# Side-chain swaps in a minibinder against invasion protein IalB

The target is invasion protein IalB from Paracoccaceae.

Target sequence: MKAEAKREGAKRIGARLAAAALALAAAAAAPAQATAQQSTNRVEAFRDWSVFTADAGGPVCWIVTQPQSSVATRSGKPVQVQRGDIYLTVAVRPRQGVNSEIAMVAGYPFRDGSTVKAEVGSRSFELFTEGENAWTYPNDDGEIINAMKAGAAIVMTGVSSRGTTTIDRFSLLGFTDALTSAQTRCK

Starting binder sequence: SSDELKKRLEMNEKLKFSLIVKPALKKDKSDDDDEDARIEIARLEAEIEVYREIEEVLIALIEAS

The two are predicted to dock like this:
Amino acid sequence: MKAEAKREGAKRIGARLAAAALALAAAAAAPAQATAQQSTNRVEAFRDWSVFTADAGGPVCWIVTQPQSSVATRSGKPVQVQRGDIYLTVAVRPRQGVNSEIAMVAGYPFRDGSTVKAEVGSRSFELFTEGENAWTYPNDDGEIINAMKAGAAIVMTGVSSRGTTTIDRFSLLGFTDALTSAQTRCK
Amino acid sequence: SSDELKKRLEMNEKLKFSLIVKPALKKDKSDDDDEDARIEIARLEAEIEVYREIEEVLIALIEAS
């Protein structure tokens, strides 16, 4: 039974890759009303932070904000860069044992092996990176959350694969209330 | 080893979740008639499904170890 289920799981993965390509084509043809109104996951907002919910292997919640300001430098000089969307999130995924996981989406690929420096008030933390994402190290989660509850802003400094440094400032107005809501909703 | 598979599962879960955030935010910010947003949402949702399938494989491999 388990061996058969595992073998069929592998077959479904191959088939789903092909089906994913077809779904992309079909979605390109779909009318607009099929998407935004019936799929919203946002359940609350607290000043600059929004609360989202979903079901992804059990209940998941996250809070999210976008930067108040972003600047980039290269070789010490200001540059204009095009970036994908930039988010700072805190996830609550109780079935996966995730209590308050901080993540950043930078809108560019980070330099391999680099870290992001997070500054809030007088506190400083490092986040490890993979691709366009950065996460806090597990041992830091409680400490950085406490710092964020006490702060007005958090500043994230990262470096791209091309050597561009970015500095993104995120508001912490509403952070505590948003996090409390997510933690209450996803127990 | 089982430890290596568990580390891969944890990273896969992190990456999957970071992708789940993206279409949810695009849906929240886009108008119904934003064709480019609809195309990007569909692309992201297909990519999320790939990570779900990888998750299933990793779980099965851990259980078999």

All structures and binding effects described here are predicted by computation, and none is measured experimentally.

## Variant 1: S2K

S2K makes the binder more likely to bind, by the model, and this variant becomes the parent, the design on which further swaps are made. Position 2, in the binder's first helix, has no stable target contact as serine or lysine. The pose shifts, and hydrogen bonds from binder S18 to target N133 and binder K29 to target Q66 disappear. The contacts do not explain the gain.

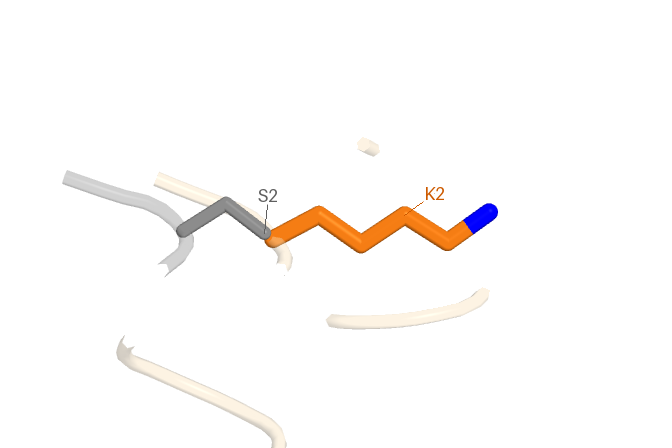
S2K, with the old side chain gray and the new one orange; target residues, blue in the close-ups, are too distant to appear here. The close-ups each come from a single predicted structure, whose polar contacts are dashed; the text follows the consensus of the predictions, so the two can differ.

## Variant 2: L25K

With L25K, the model finds binding far less likely, and the parent stays. Binder L25 rests against target F52, V64 and Y87, whereas the lysine variant cannot be placed reliably on the target. The probable cause is the cost of pushing a charge into this hydrophobic patch.

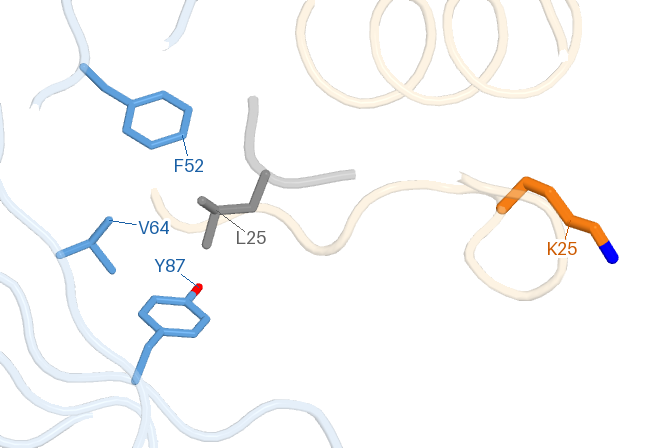
L25K overlaid on the parent's pose, with target F52, V64 and Y87.

## Variant 3: R8N and D28N

Together, R8N and D28N lower the predicted likelihood of binding, and neither is kept. Binder position 8 makes no lasting target contact either way. Binder D28 lies against target R42 and F52, while N28 retains only F52. The pose moves, and binder K14 loses target F128. Removing a negative charge beside an arginine may be the cost, but the swaps are not tested separately.

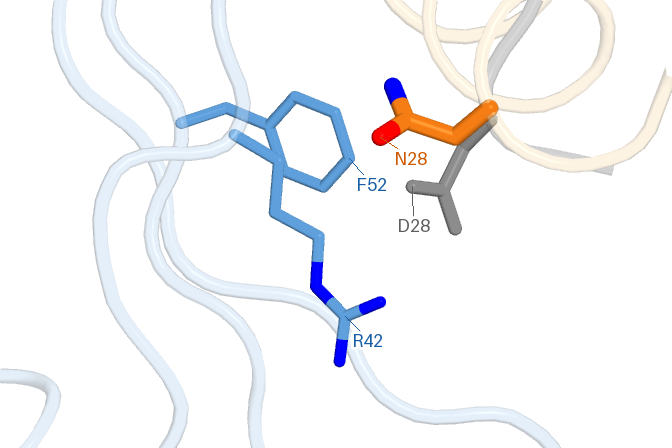
D28N with target R42 and F52, the parent overlaid on the new pose.

## Variant 4: E13Q

The E13Q variant is more likely to bind, by the model, and becomes the parent. Both glutamate and glutamine at this first-helix position touch target Q96, although the pose shifts. A neutral side chain may suit the site better, but no new contact accounts for the gain.

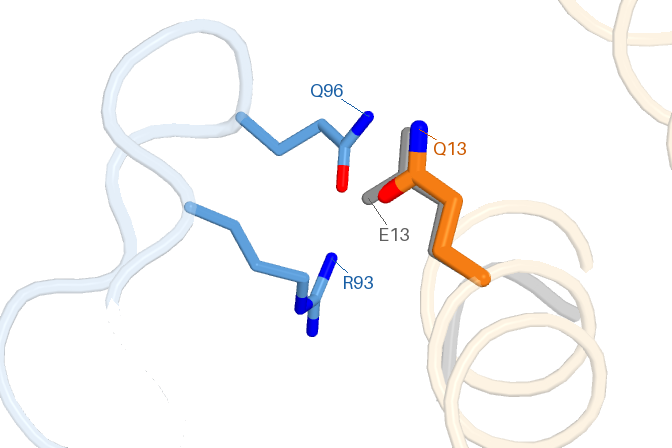
E13Q with target R93 and Q96.

## Variant 5: I20M and L25A

Combining I20M and L25A leaves predicted binding about as likely as before, so the parent stands. Binder position 20 trades target W62 for A56. Binder A25 keeps target Y87 but no longer reaches F52 or V64, and binder K22 gains a salt bridge to target E132. A small nonpolar residue at position 25 thus seems tolerable where lysine is not, though the other changes could be compensating.

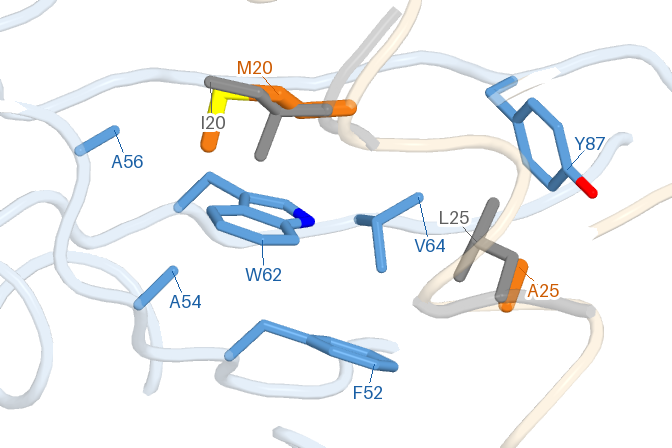
I20M and L25A with target F52, A54, A56, W62, V64 and Y87.

## Variant 6: M11L

By the model, M11L makes the design less likely to bind, and it is dropped. Binder M11 lies on target W135; leucine touches both W135 and E130 in a shifted pose. The added contact does not explain the loss. Flexible methionine may simply fit the tryptophan ring better than branched leucine does.

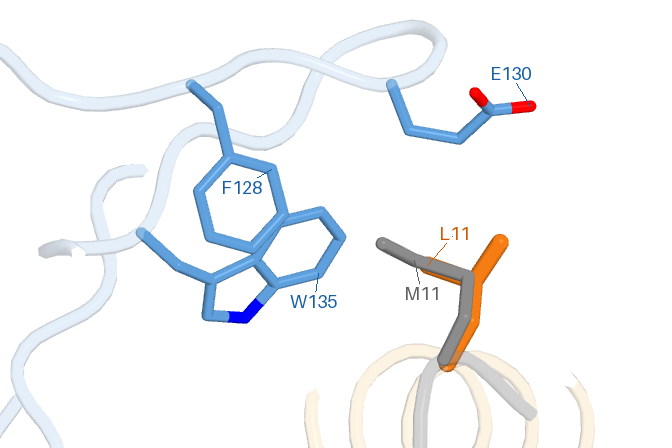
M11L with target F128, E130 and W135.

## Variant 7: I20M

I20M alone has no appreciable effect on the modelled likelihood of binding and is not carried forward. Methionine again contacts target A56 in place of W62, while the pose moves and binder S18 regains its hydrogen bond to target N133. Either hydrophobic residue appears to serve, which suggests that L25A also costs little in variant 5.

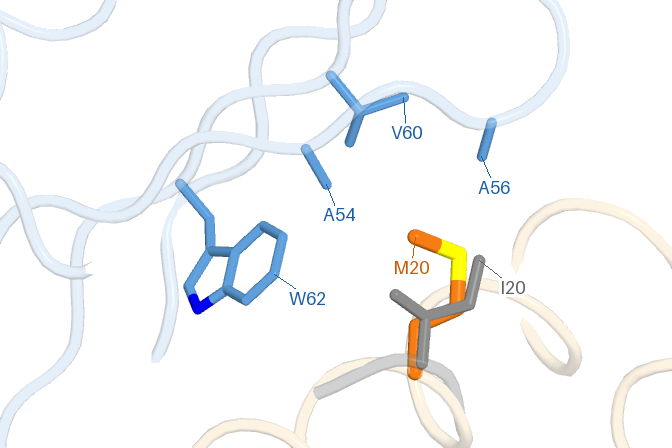
I20M with target A54, A56, V60 and W62, the parent overlaid on the new pose.

## Variant 8: F17P

F17P leaves the design far less likely to bind, by the model, and is discarded. Binder F17 nestles among target V60, W62, A91 and R93; with proline, no dependable bound structure emerges. Proline removes the aromatic ring and lacks the backbone NH needed for helical hydrogen bonding, so lost packing and a distorted first helix may both contribute.

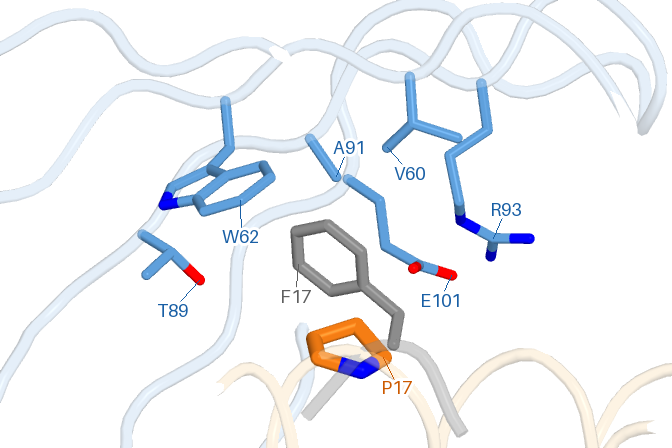
F17P overlaid on the parent's pose, with target V60, W62, T89, A91, R93 and E101.

## Variant 9: K7E and P23K

The model rates the design with K7E and P23K more likely to bind, and both swaps pass into the new parent. Neither first-helix position holds a target contact before or after, so the contacts offer no explanation. Replacing proline could steady the helix that presents binder V21, A24 and L25, but neither swap can be credited alone.

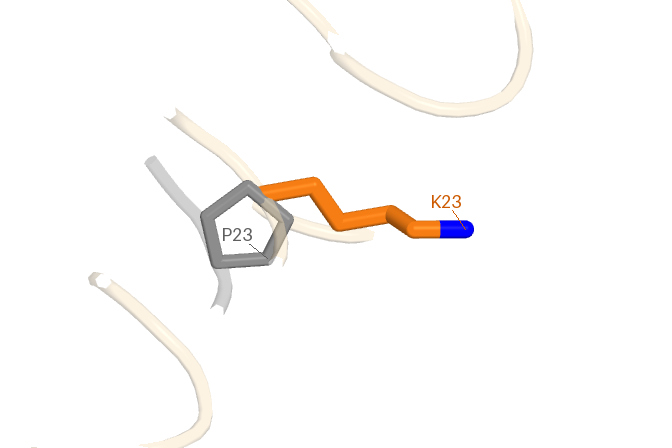
P23K, with no target residue near enough to draw.

## Variant 10: S18A

After S18A, predicted binding is neither more nor less likely, and the parent keeps serine. Both side chains only graze target Y87 and N133, suggesting that the hydroxyl contributes little in this parent.

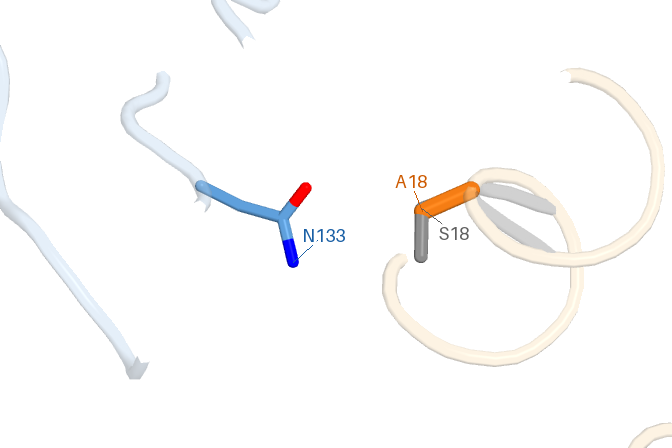
S18A with target N133.

## Variant 11: L15M

The L15M variant is about as likely to bind as the parent, by the model, and is not adopted. Leucine and methionine both lean on target W135. Binder position 15 seems less selective between these two residues than position 11, which meets the same tryptophan.

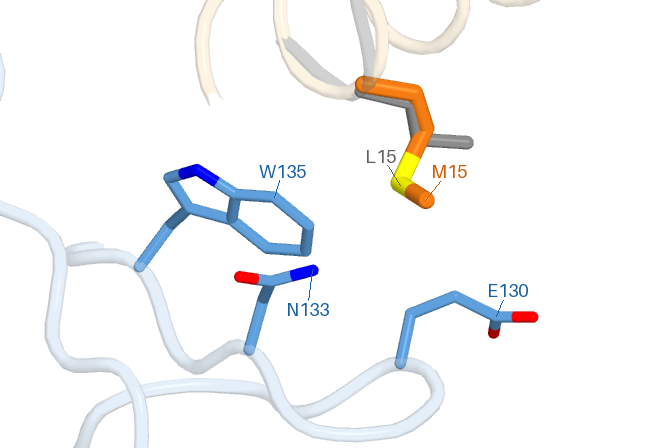
L15M with target E130, N133 and W135.

## Variant 12: K27G and D28K

Binding becomes less likely in the model with K27G and D28K, so the parent is retained. Binder K27 brushes target Q38 and N41, while glycine has no stable contact. Binder D28 in this parent touches target F52 and forms a salt bridge with R42; K28 still lies against R42 but loses the bridge and F52. The pose shifts, and binder A24 parts from target N41. Charge repulsion and a helix loosened by glycine are both plausible causes.

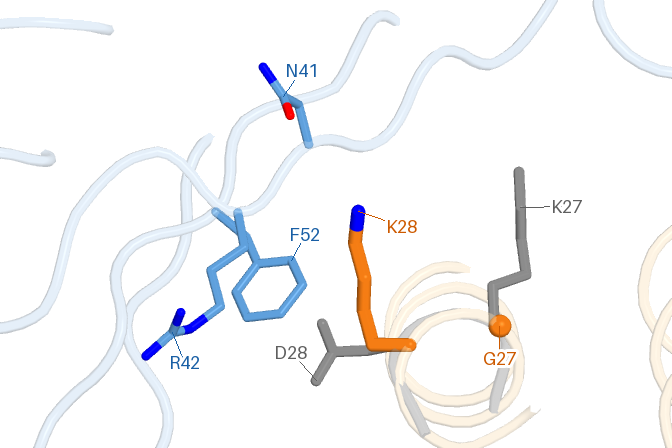
D28K and K27G with target N41, R42 and F52, the parent overlaid on the new pose.

## Variant 13: Q13H and V21I

Pairing Q13H with V21I leaves the predicted chance of binding essentially level, and neither is kept. Histidine preserves the contact with target Q96, and isoleucine adds target T89 to valine's W62 and Y87. Binder M11 moves from target F128 to E130, binder K14 gains F128 but approaches the like-charged target R93, and binder E55 loses its hydrogen bond to target Q96. These gains and losses may cancel.

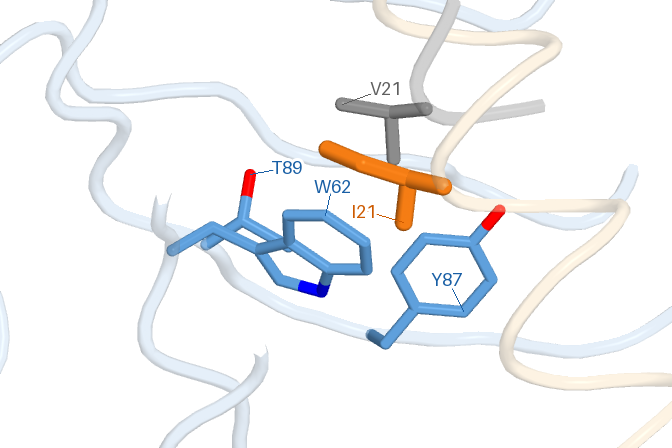
V21I with target W62, Y87 and T89.

## Variant 14: A24H

A24H makes little difference to the modelled likelihood of binding, and alanine stays. Binder A24 sits against target N41, F52 and W62. Histidine adds a hydrogen bond to N41, keeps W62 and exchanges F52 for target A54. The site appears to have room for a larger residue without rewarding this one.

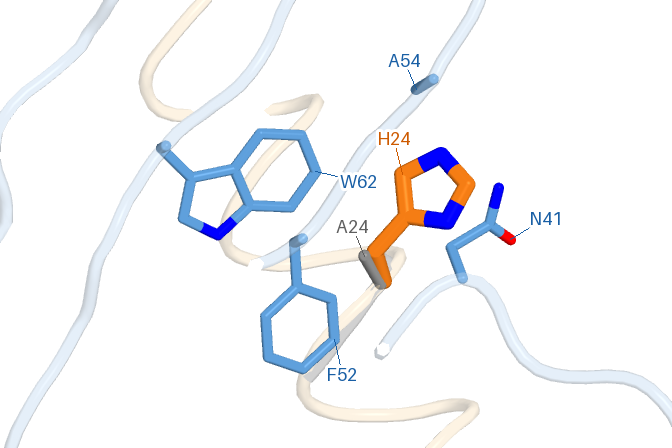
A24H with target N41, F52, A54 and W62.

## Variant 15: E49D

With E49D, the model finds binding about equally likely, and the parent is unchanged. This position in the binder's second helix has no persistent target contact with either residue, and the swap preserves its charge.

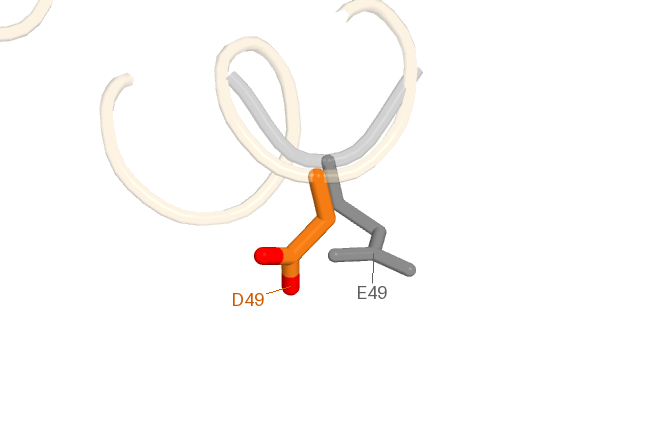
E49D, with no target residue near enough to draw.

## Variant 16: K27R

K27R roughly matches the parent in predicted likelihood of binding and is not taken up. Lysine skims target Q38 and N41, and arginine skims target S39 instead. Keeping a positive charge at such a marginal contact probably changes little.

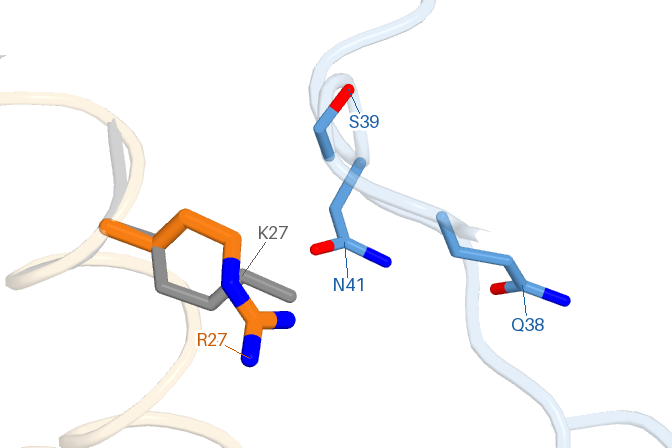
K27R with target Q38, S39 and N41.

## Final design: S2K, K7E, E13Q and P23K

The best design is variant 9, carrying S2K, K7E, E13Q and P23K. By the model, it is far more likely to bind than the starting design, and its interface is predicted with confidence. Among the changed residues, only Q13 holds a target contact.

Final binder sequence: SKDELKERLEMNQKLKFSLIVKKALKKDKSDDDDEDARIEIARLEAEIEVYREIEEVLIALIEAS

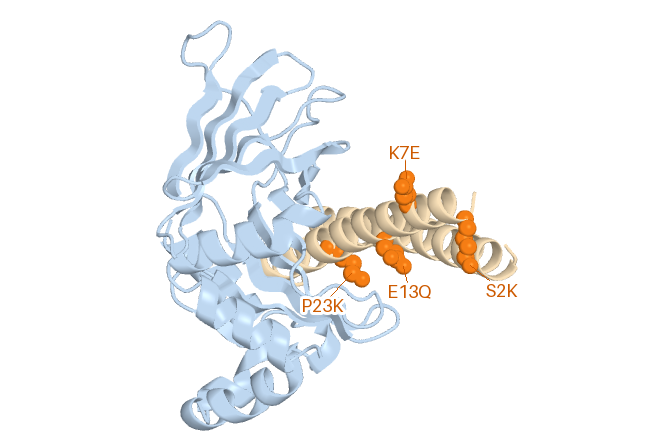
The final complex, with the target pale blue, the binder pale orange and side chains that differ from the start as orange spheres.

The predictions favor a helix that lays a hydrophobic face across the target's strands. Binder F17 supplies an aromatic ring to target V60, W62, A91 and R93. Binder I20, V21 and A24 gather around target W62, and binder L25 covers target F52, V64 and Y87. Binder M11 and L15 meet target W135, with methionine preferred over leucine at 11 and either accepted at 15. Position 20 also accepts methionine and position 24 histidine; in paired swaps, 21 accepts isoleucine and 25 alanine.

Around this face, binder K14, D28 and K29 form modelled salt bridges with target E101, R42 and D85, respectively, and binder Q13 and E55 engage target Q96. The predictions favor glutamine over glutamate at 13 and, on the evidence of paired swaps only, keeping aspartate at 28. They weigh most heavily against proline at 17 and lysine at 25, and they do not reliably reward a swap merely for adding contacts.